# Minibinder variants against the phosphohistidine phosphatase SixA

The target is phosphohistidine phosphatase SixA from Cecembia.

Target sequence: MEINKVLFLLRHGEAALSSVSGRDFDRPLKESGEKQLHRLSKTLKNKGLYFDLVLCSNAVRTLETEKIIEKYLPVKEAYFLSDLYEANPSKMLDLINGTSDEVRNLLIIGHNPGISALAAYLSGDNFINLRPGMMTKLDLFQSNWNMVGNNTGHLTEVLY

Starting binder: MPSNRKLVIDHRFKDFVTKVYEFRGKYYVELYRNGELIAESVIPASIRESRLPALIAAILRRR

Predicted structure:
């Protein structure tokens, strides 16, 4: 089986418990969350990784996560989407299925529990729990993003 | 633009930035190139938000 598409799922780094505004949407990364992402990003850079497309929640903590990642790695195209804020797996899958087949390396930056549930759904694993700043790498069996679904991905790495 | 509009999409590709705002069930699209606003449009409320990335891609193909 030849691997042509790779999906990366990243939970944002550790975030403050509250925000100045009082809104969950505005909770920023903690310093420990920033350190998690710098460590992750150096690992990704050393592996020579790049992303053709990033789909990122537009919450503050996910924006800050993406900002750190792109300091280390090439990112060709990025969307920051309100639809990914606390999205369930079905919403994220809709976006995956609509992705251009010219994209090889797709990164989604999101939130628990949805991002962990998506990883489990795609890999056929009954239990996956991403910690803050943790990334899963899923090698996809399908050559088209619109064919991605239950048990269509092979979890090959967990990166943190 | 109304001050209580919600930014729902911020898209970056090459020298283009596309921002999509929601206000009262309509989507307001602003297209920038190198920081300069070059186009605006309004998308009907009937379009699902999840379809907007495909529409942005189509707009950029014309450029």
């Amino acid at each position: 089986m030849e691997i042509n598409k790779v999906l990366f799922l990243l939970r944002h780094g550790e975030a403050a418990l509250s925000s100045v505004s009082g809104r969950d949407f505005d909770r920023p990364l903690k310093e420990s969350g920033e350190k998690q992402l710098h460590r992750l990003s150096k690992t990704l850079k050393n592996k020579g990784l790049y992303f053709d497309l990033v789909l990122c929640s537009n919450a503050v903590r996910t924006l800050e996560t993406e900002k750190i990642i792109e300091k280390y790695l090439p990112v060709k195209e990025a969307y920051f989407l309100s639809d990914l804020y606390e999205a369930n797996p079905s919403k994220m899958l809709d976006l995956i299925n609509g992705t251009s087949d010219e994209v090889r390396n797709l990164l989604i930056i999101g939130h628990n529990p949805g991002i962990s549930a998506l990883a489990a759904y795609l890999s056929g694993d009954n239990f996956i729990n991403l910690r803050p700043g943790m990334m899963t790498k899923l090698d996809l069996f399908q050559s088209n993003w619109n064919m991605v679904g239950n048990n269509t991905g092979h979890l090959t790495e967990v990166l943190y | 633009m109304p001050s209580n509009r919600k930014l729902v999409i911020d898209h970056r590709f090459k020298d283009f930035v596309t921002k999509v705002y929601e206000f009262r069930g309509k989507y307001y699209v602003e297209l920038y190139r190198n920081g300069e606003l070059i186009a605006e449009s309004v998308i009907p409320a009937s379009i699902r938000e999840s379809r907007l990335p495909a529409l942005i891609a189509a707009i950029l193909r014309r450029r």

All structures and binding effects here are computational predictions, with no experimental measurement behind them.

## The binder's first strand and its helix

The first substitution is Val8 to Tyr. In the starting binder, our initial template, Val8 lies in the first strand, pairs backbone to backbone with target Ser82 and packs against it. The variant's predicted binding is judged far worse. No reliable bound arrangement emerges, which suggests that the ring is too bulky here.

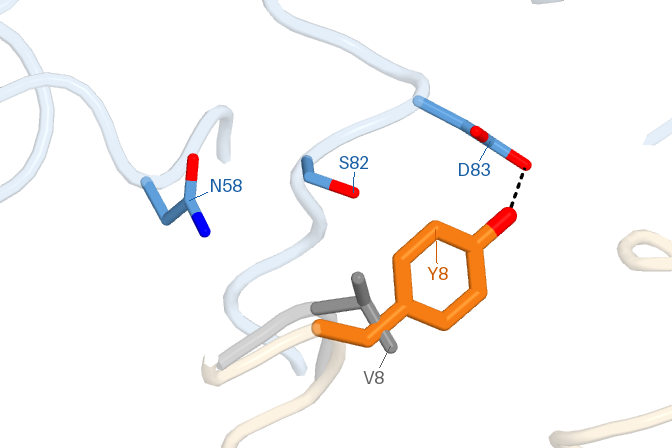
Val8 to Tyr near target Asn58, Ser82 and Asp83, with the old side chain gray, the new one orange and target residues blue. Here and below, any dashes link polar atoms that lie close in one sampled model; the description keeps to bonds found in a majority of the models.

Pro53 to Ile changes a helix residue that rests on target Tyr79. The prediction shows essentially no change in affinity. Ile53 keeps Tyr79 and reaches target Leu81, as does binder Glu49, but Glu49 loses its hydrogen bond to target Ser82. These changes may cancel.

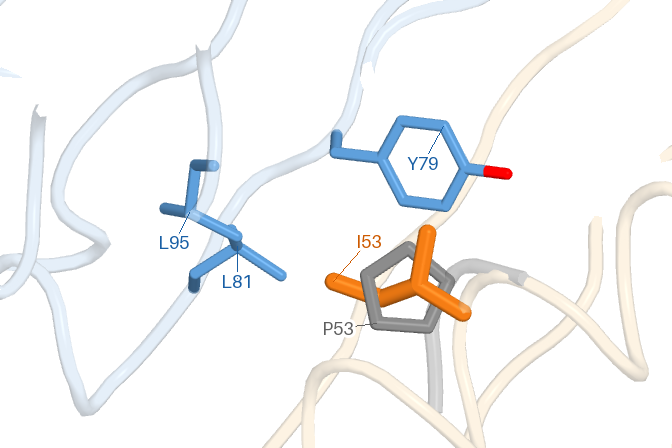
Pro53 to Ile with target Tyr79, Leu81 and Leu95.

Arg12 to Lys alters a strand residue whose backbone pairs with target Ala78. This probably lowers affinity, according to the model. Lys12 retains the pairing and adds packing on target Phe80, so the contacts do not explain the loss.

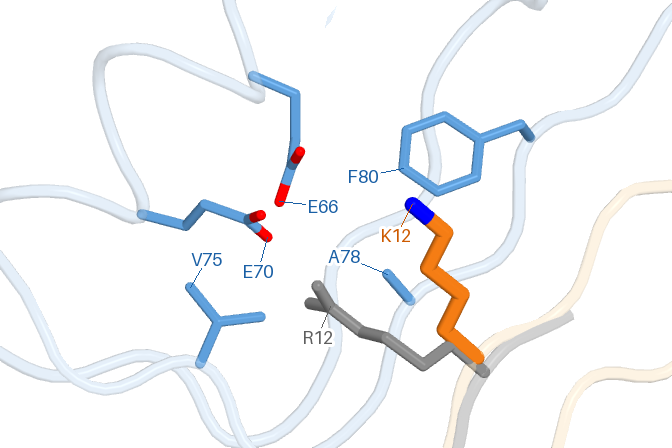
Arg12 to Lys with target Glu66, Glu70, Ala78 and Phe80.

Ala57 to Arg lengthens a helix residue with no steady target contact. Relative to the template, modelled complex formation seems unaffected. Arg57 packs and forms a salt bridge with target Glu77, and binder His11 gains a hydrogen bond to target Tyr79. Exposed polar contacts may barely repay the cost of displacing water.

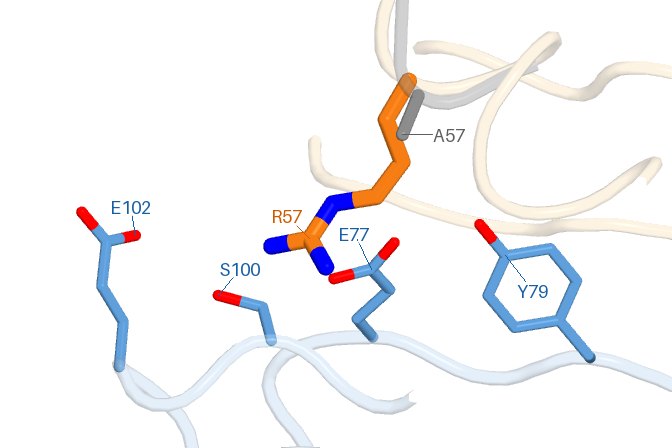
Ala57 to Arg with target Glu77, Tyr79 and Glu102.

The next variant combines Leu7 to Val, Glu49 to Arg and Ser50 to Asp. Strand residue Leu7 makes a backbone hydrogen bond to target Asn58. In the helix, Glu49 bonds to target Ser82 and packs against the like-charged Asp83, which binder Ser50 only grazes. Predicted association is disfavored relative to the template. Val7 and Arg49 keep those hydrogen bonds, Arg49 forms a salt bridge with Asp83, and Asp50 makes no steady contact. Binder Ile9 gains packing on target Tyr79, while binder Val8 loses its packing on Ser82. No single substitution can be blamed.

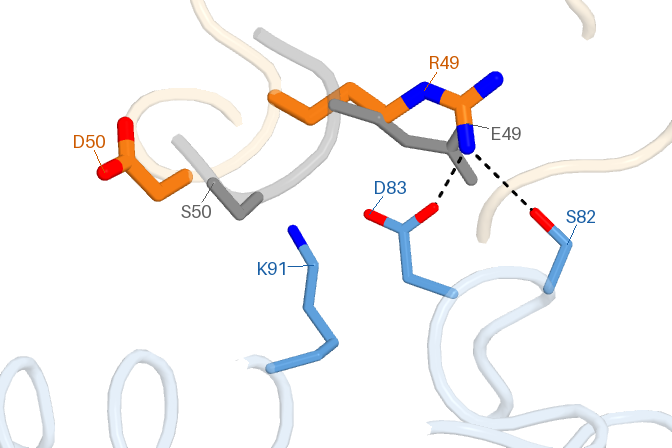
Glu49 to Arg and Ser50 to Asp with target Ser82, Asp83 and Lys91.

## The strand at target Leu81

Ile9 to Tyr replaces a strand side chain that packs on target Leu81. Computed binding is judged far worse than the template's. The model cannot place the binder with confidence, perhaps because there is no room for a ring between the two proteins.

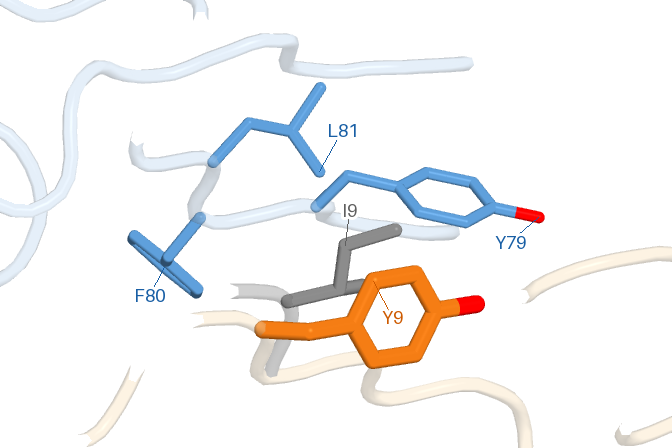
Ile9 to Tyr with target Tyr79, Phe80 and Leu81.

Ile9 to Val takes one carbon from that same contact with Leu81. The prediction is a gain in affinity. Val9 still packs on Leu81, and binder Glu49 gains a hydrogen bond to the backbone of target Asp83. A smaller branched residue may let the binder settle closer, consistent with the tyrosine result. This variant becomes the template.

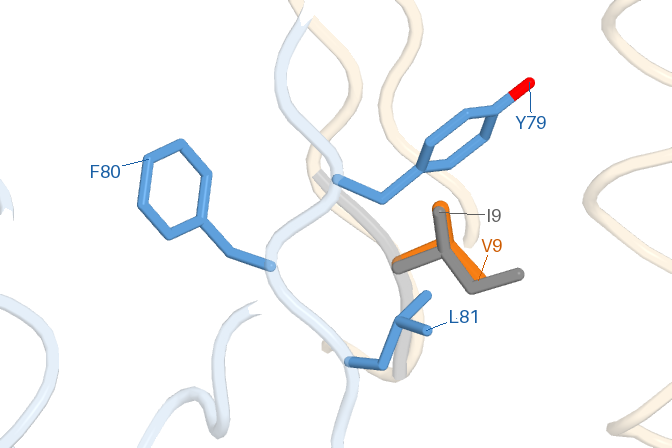
Ile9 to Val with target Tyr79, Phe80 and Leu81.

## Along the helix

Ala54 to Arg introduces a charge at a helix position without steady target contact. In the model, it probably does not alter affinity. Arg54 only brushes target Asp94, Asn97 and Gly98, apparently too loosely to matter.

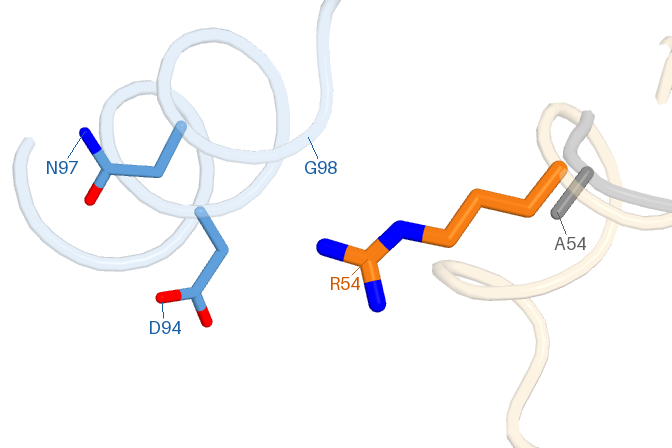
Ala54 to Arg with target Asp94, Asn97 and Gly98.

Ala57 to Glu changes a residue that, in this template, lightly touches target Tyr79. The substitution seems to strongly disfavor the modelled complex. Glu57 sits close to target Glu77, and the binder shifts position. Charge repulsion is the likely cause, since arginine was tolerated here.

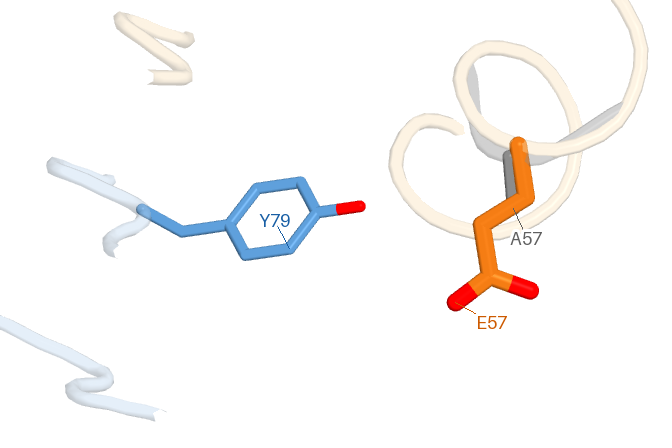
Ala57 to Glu with target Tyr79.

Val9 to Ile, Ile47 to Met and Ser50 to Asp come together. Val9 packs on target Leu81, loop residue Ile47 has no steady contact, and Ser50 now makes a backbone hydrogen bond to target Asp83. Predicted association is heavily disfavored. Ile9 keeps Leu81, Met47 makes no steady contact, Asp50 merely skims Asp83, and binder Glu49 loses its bond to the Asp83 backbone. Undoing the valine gain probably contributes, and an acid beside Asp83 may too, but their shares are unknown.

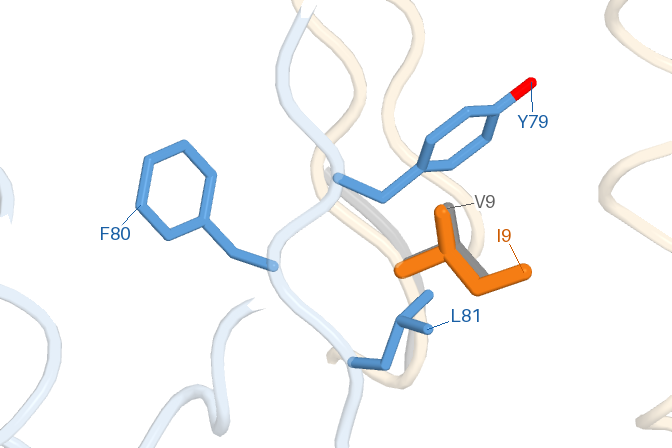
Val9 to Ile with target Tyr79, Phe80 and Leu81.

Pro53 to Lys replaces a residue that packs on target Tyr79 and now bonds to it through the backbone. Computed binding is judged far worse. Lys53 keeps both contacts, but binder Glu49 loses its hydrogen bonds to target Ser82 and Asp83. Isoleucine also cost the Ser82 bond and was tolerated, so the larger problem may be a charge on a nonpolar patch.

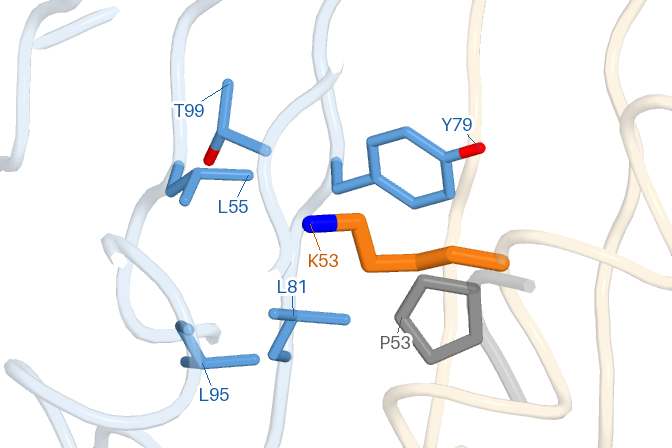
Pro53 to Lys with target Leu55, Tyr79, Leu81 and Leu95.

Glu49 to Asp shortens the side chain that bonds to target Ser82 and the Asp83 backbone while packing near the Asp83 charge. The model predicts a loss in affinity. Asp49 keeps the packing and the like-charge contact but makes neither hydrogen bond, probably for lack of reach.

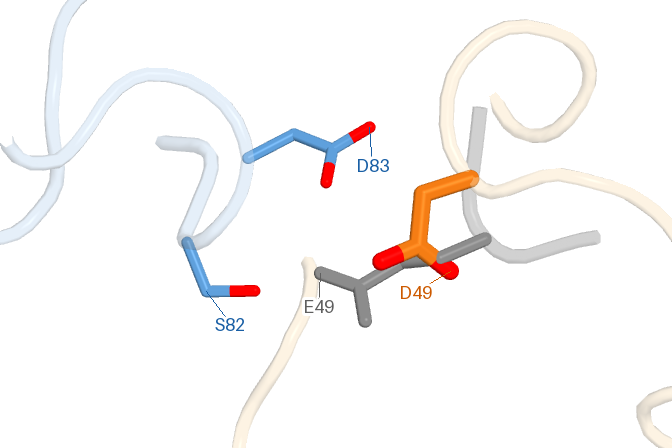
Glu49 to Asp with target Ser82 and Asp83.

Glu49 to Gln keeps the length and removes the charge at the same Ser82 and Asp83 contact. Per the model, this probably boosts affinity. Gln49 bonds to the backbones and side chains of both target residues. Binder Ser50 and Pro53 gain packing on target Leu95, although binder Leu7 loses its bond to target Asn58. The amide likely helps by donating hydrogen bonds without repelling Asp83. Gln49 joins Val9 in the template.

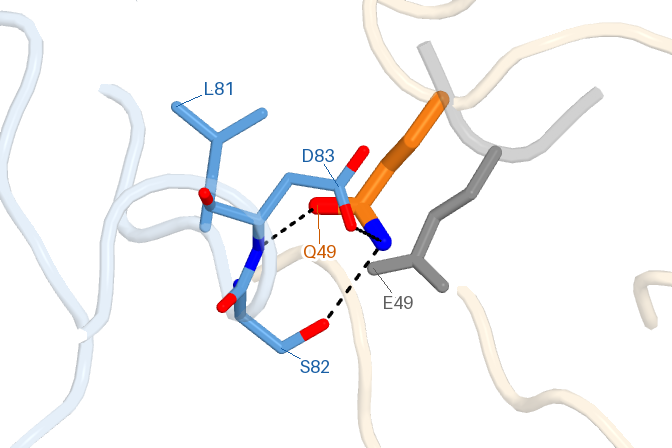
Glu49 to Gln with target Leu81, Ser82 and Asp83.

## The sheet and the interface rim

Phe13 to Tyr adds a hydroxyl to a strand residue lying against target Lys76 and Glu77. Modelled complex formation seems unaffected. Tyr13 packs on the same pair, and the hydroxyl finds no steady partner on the target.

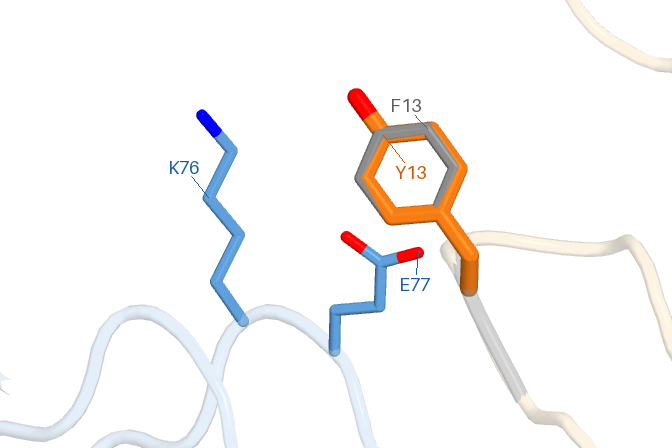
Phe13 to Tyr with target Lys76 and Glu77.

Another variant combines Asp10 to Tyr, Val17 to Ile and Val29 to Ile. Asp10 pairs with the backbone of target Phe80 and packs on that residue. Val17 and Val29, in the second and third strands, have no steady target contact. Predicted association is favored over the template. Tyr10 keeps both Phe80 contacts, neither isoleucine engages the target, and binder Gln49 loses its bond to the Asp83 side chain. A ring plausibly suits Phe80 better than an acid does, and the isoleucines may firm up the binder's fold, but none is tested alone. All three enter the template.

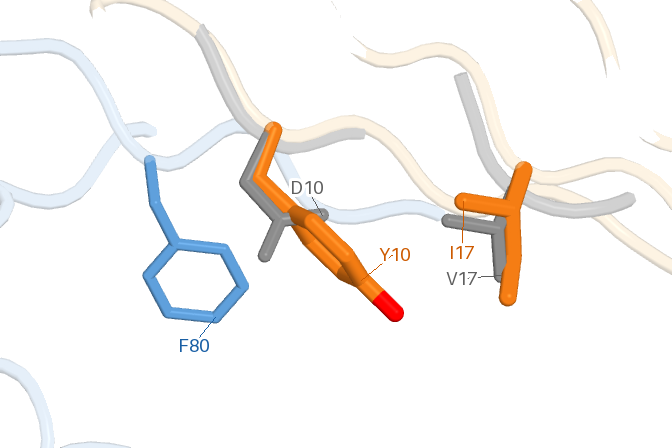
Asp10 to Tyr and Val17 to Ile with target Phe80.

Ser50 to Thr adds a methyl to a helix residue now packing on target Asp94 and Leu95. Computed binding is judged equivalent. Thr50 keeps both contacts and reaches target Lys91, an addition apparently too minor to matter.

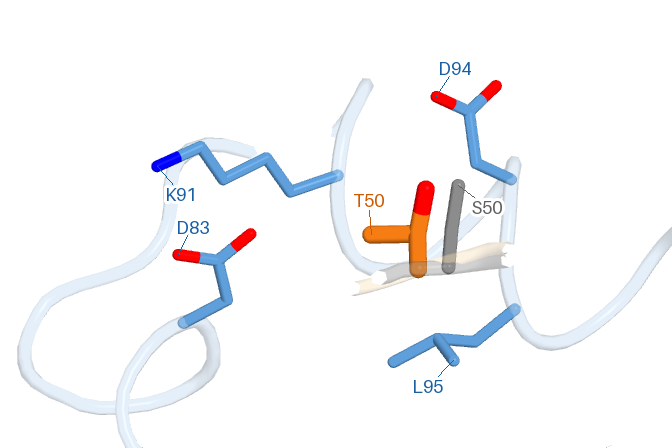
Ser50 to Thr with target Asp83, Lys91, Asp94 and Leu95.

Lys14 to Glu reverses the charge of a loop residue that just grazes target Lys76. The prediction shows no real change in affinity. Glu14 is equally peripheral, probably too loosely held to benefit from the opposite charge.

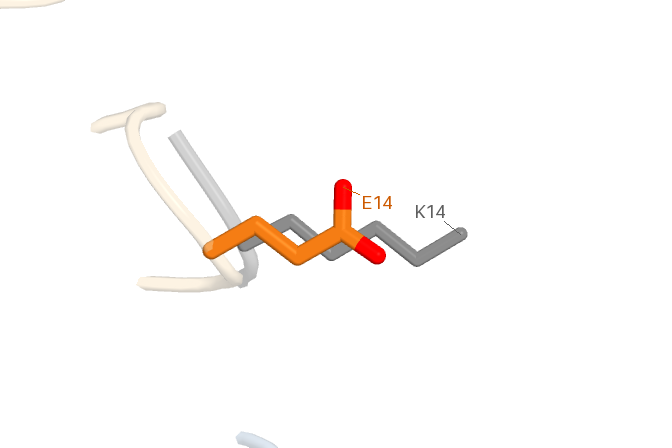
Lys14 to Glu, with no target residue close enough to be drawn.

## The resulting interface

The best design carries Val9, Tyr10, Ile17, Ile29 and Gln49. Its predicted binding is far better than the starting binder's, and its interface is modelled with confidence.

Final binder: MPSNRKLVVYHRFKDFITKVYEFRGKYYIELYRNGELIAESVIPASIRQSRLPALIAAILRRR

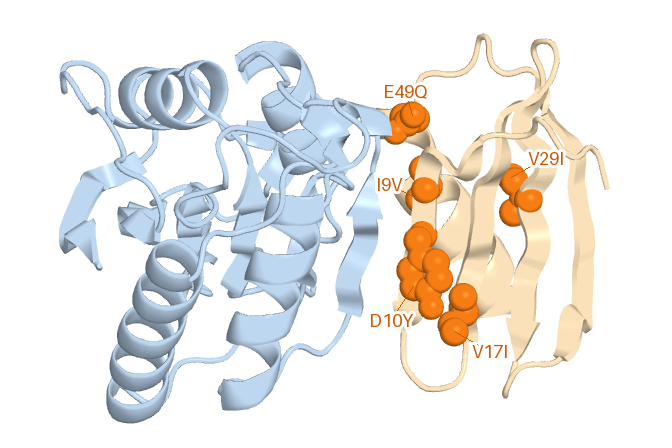
The whole final complex, with the target pale blue, the binder pale orange and side chains that differ from the start as orange spheres.

The predictions favor a binder strand that extends the target's sheet, with binder positions 8, 10 and 12 pairing with target Ser82, Phe80 and Ala78. Compact valines suit positions 8 and 9, while tyrosine against Phe80 is favored as part of a triple substitution. Binder His11 and an aromatic residue at 13 cover target Glu77, with His11 also on Tyr79. Arginine is preferred to lysine at 12. In the final model it forms salt bridges with target Glu66 and Glu70, as binder Arg48 does with target Asp94.

On the helix, the predictions favor a neutral glutamine at 49 that reaches target Ser82 and Asp83, serine or threonine at 50 against Asp94 and Leu95, and a nonpolar residue at 53 against Tyr79. They argue against tyrosine at 8 or 9, lysine at 53, acids at 49 or 57, and more tentatively aspartate at 50, which is never tested alone. The extra rim contacts from Arg54, Arg57 and Thr50 bring no predicted gain.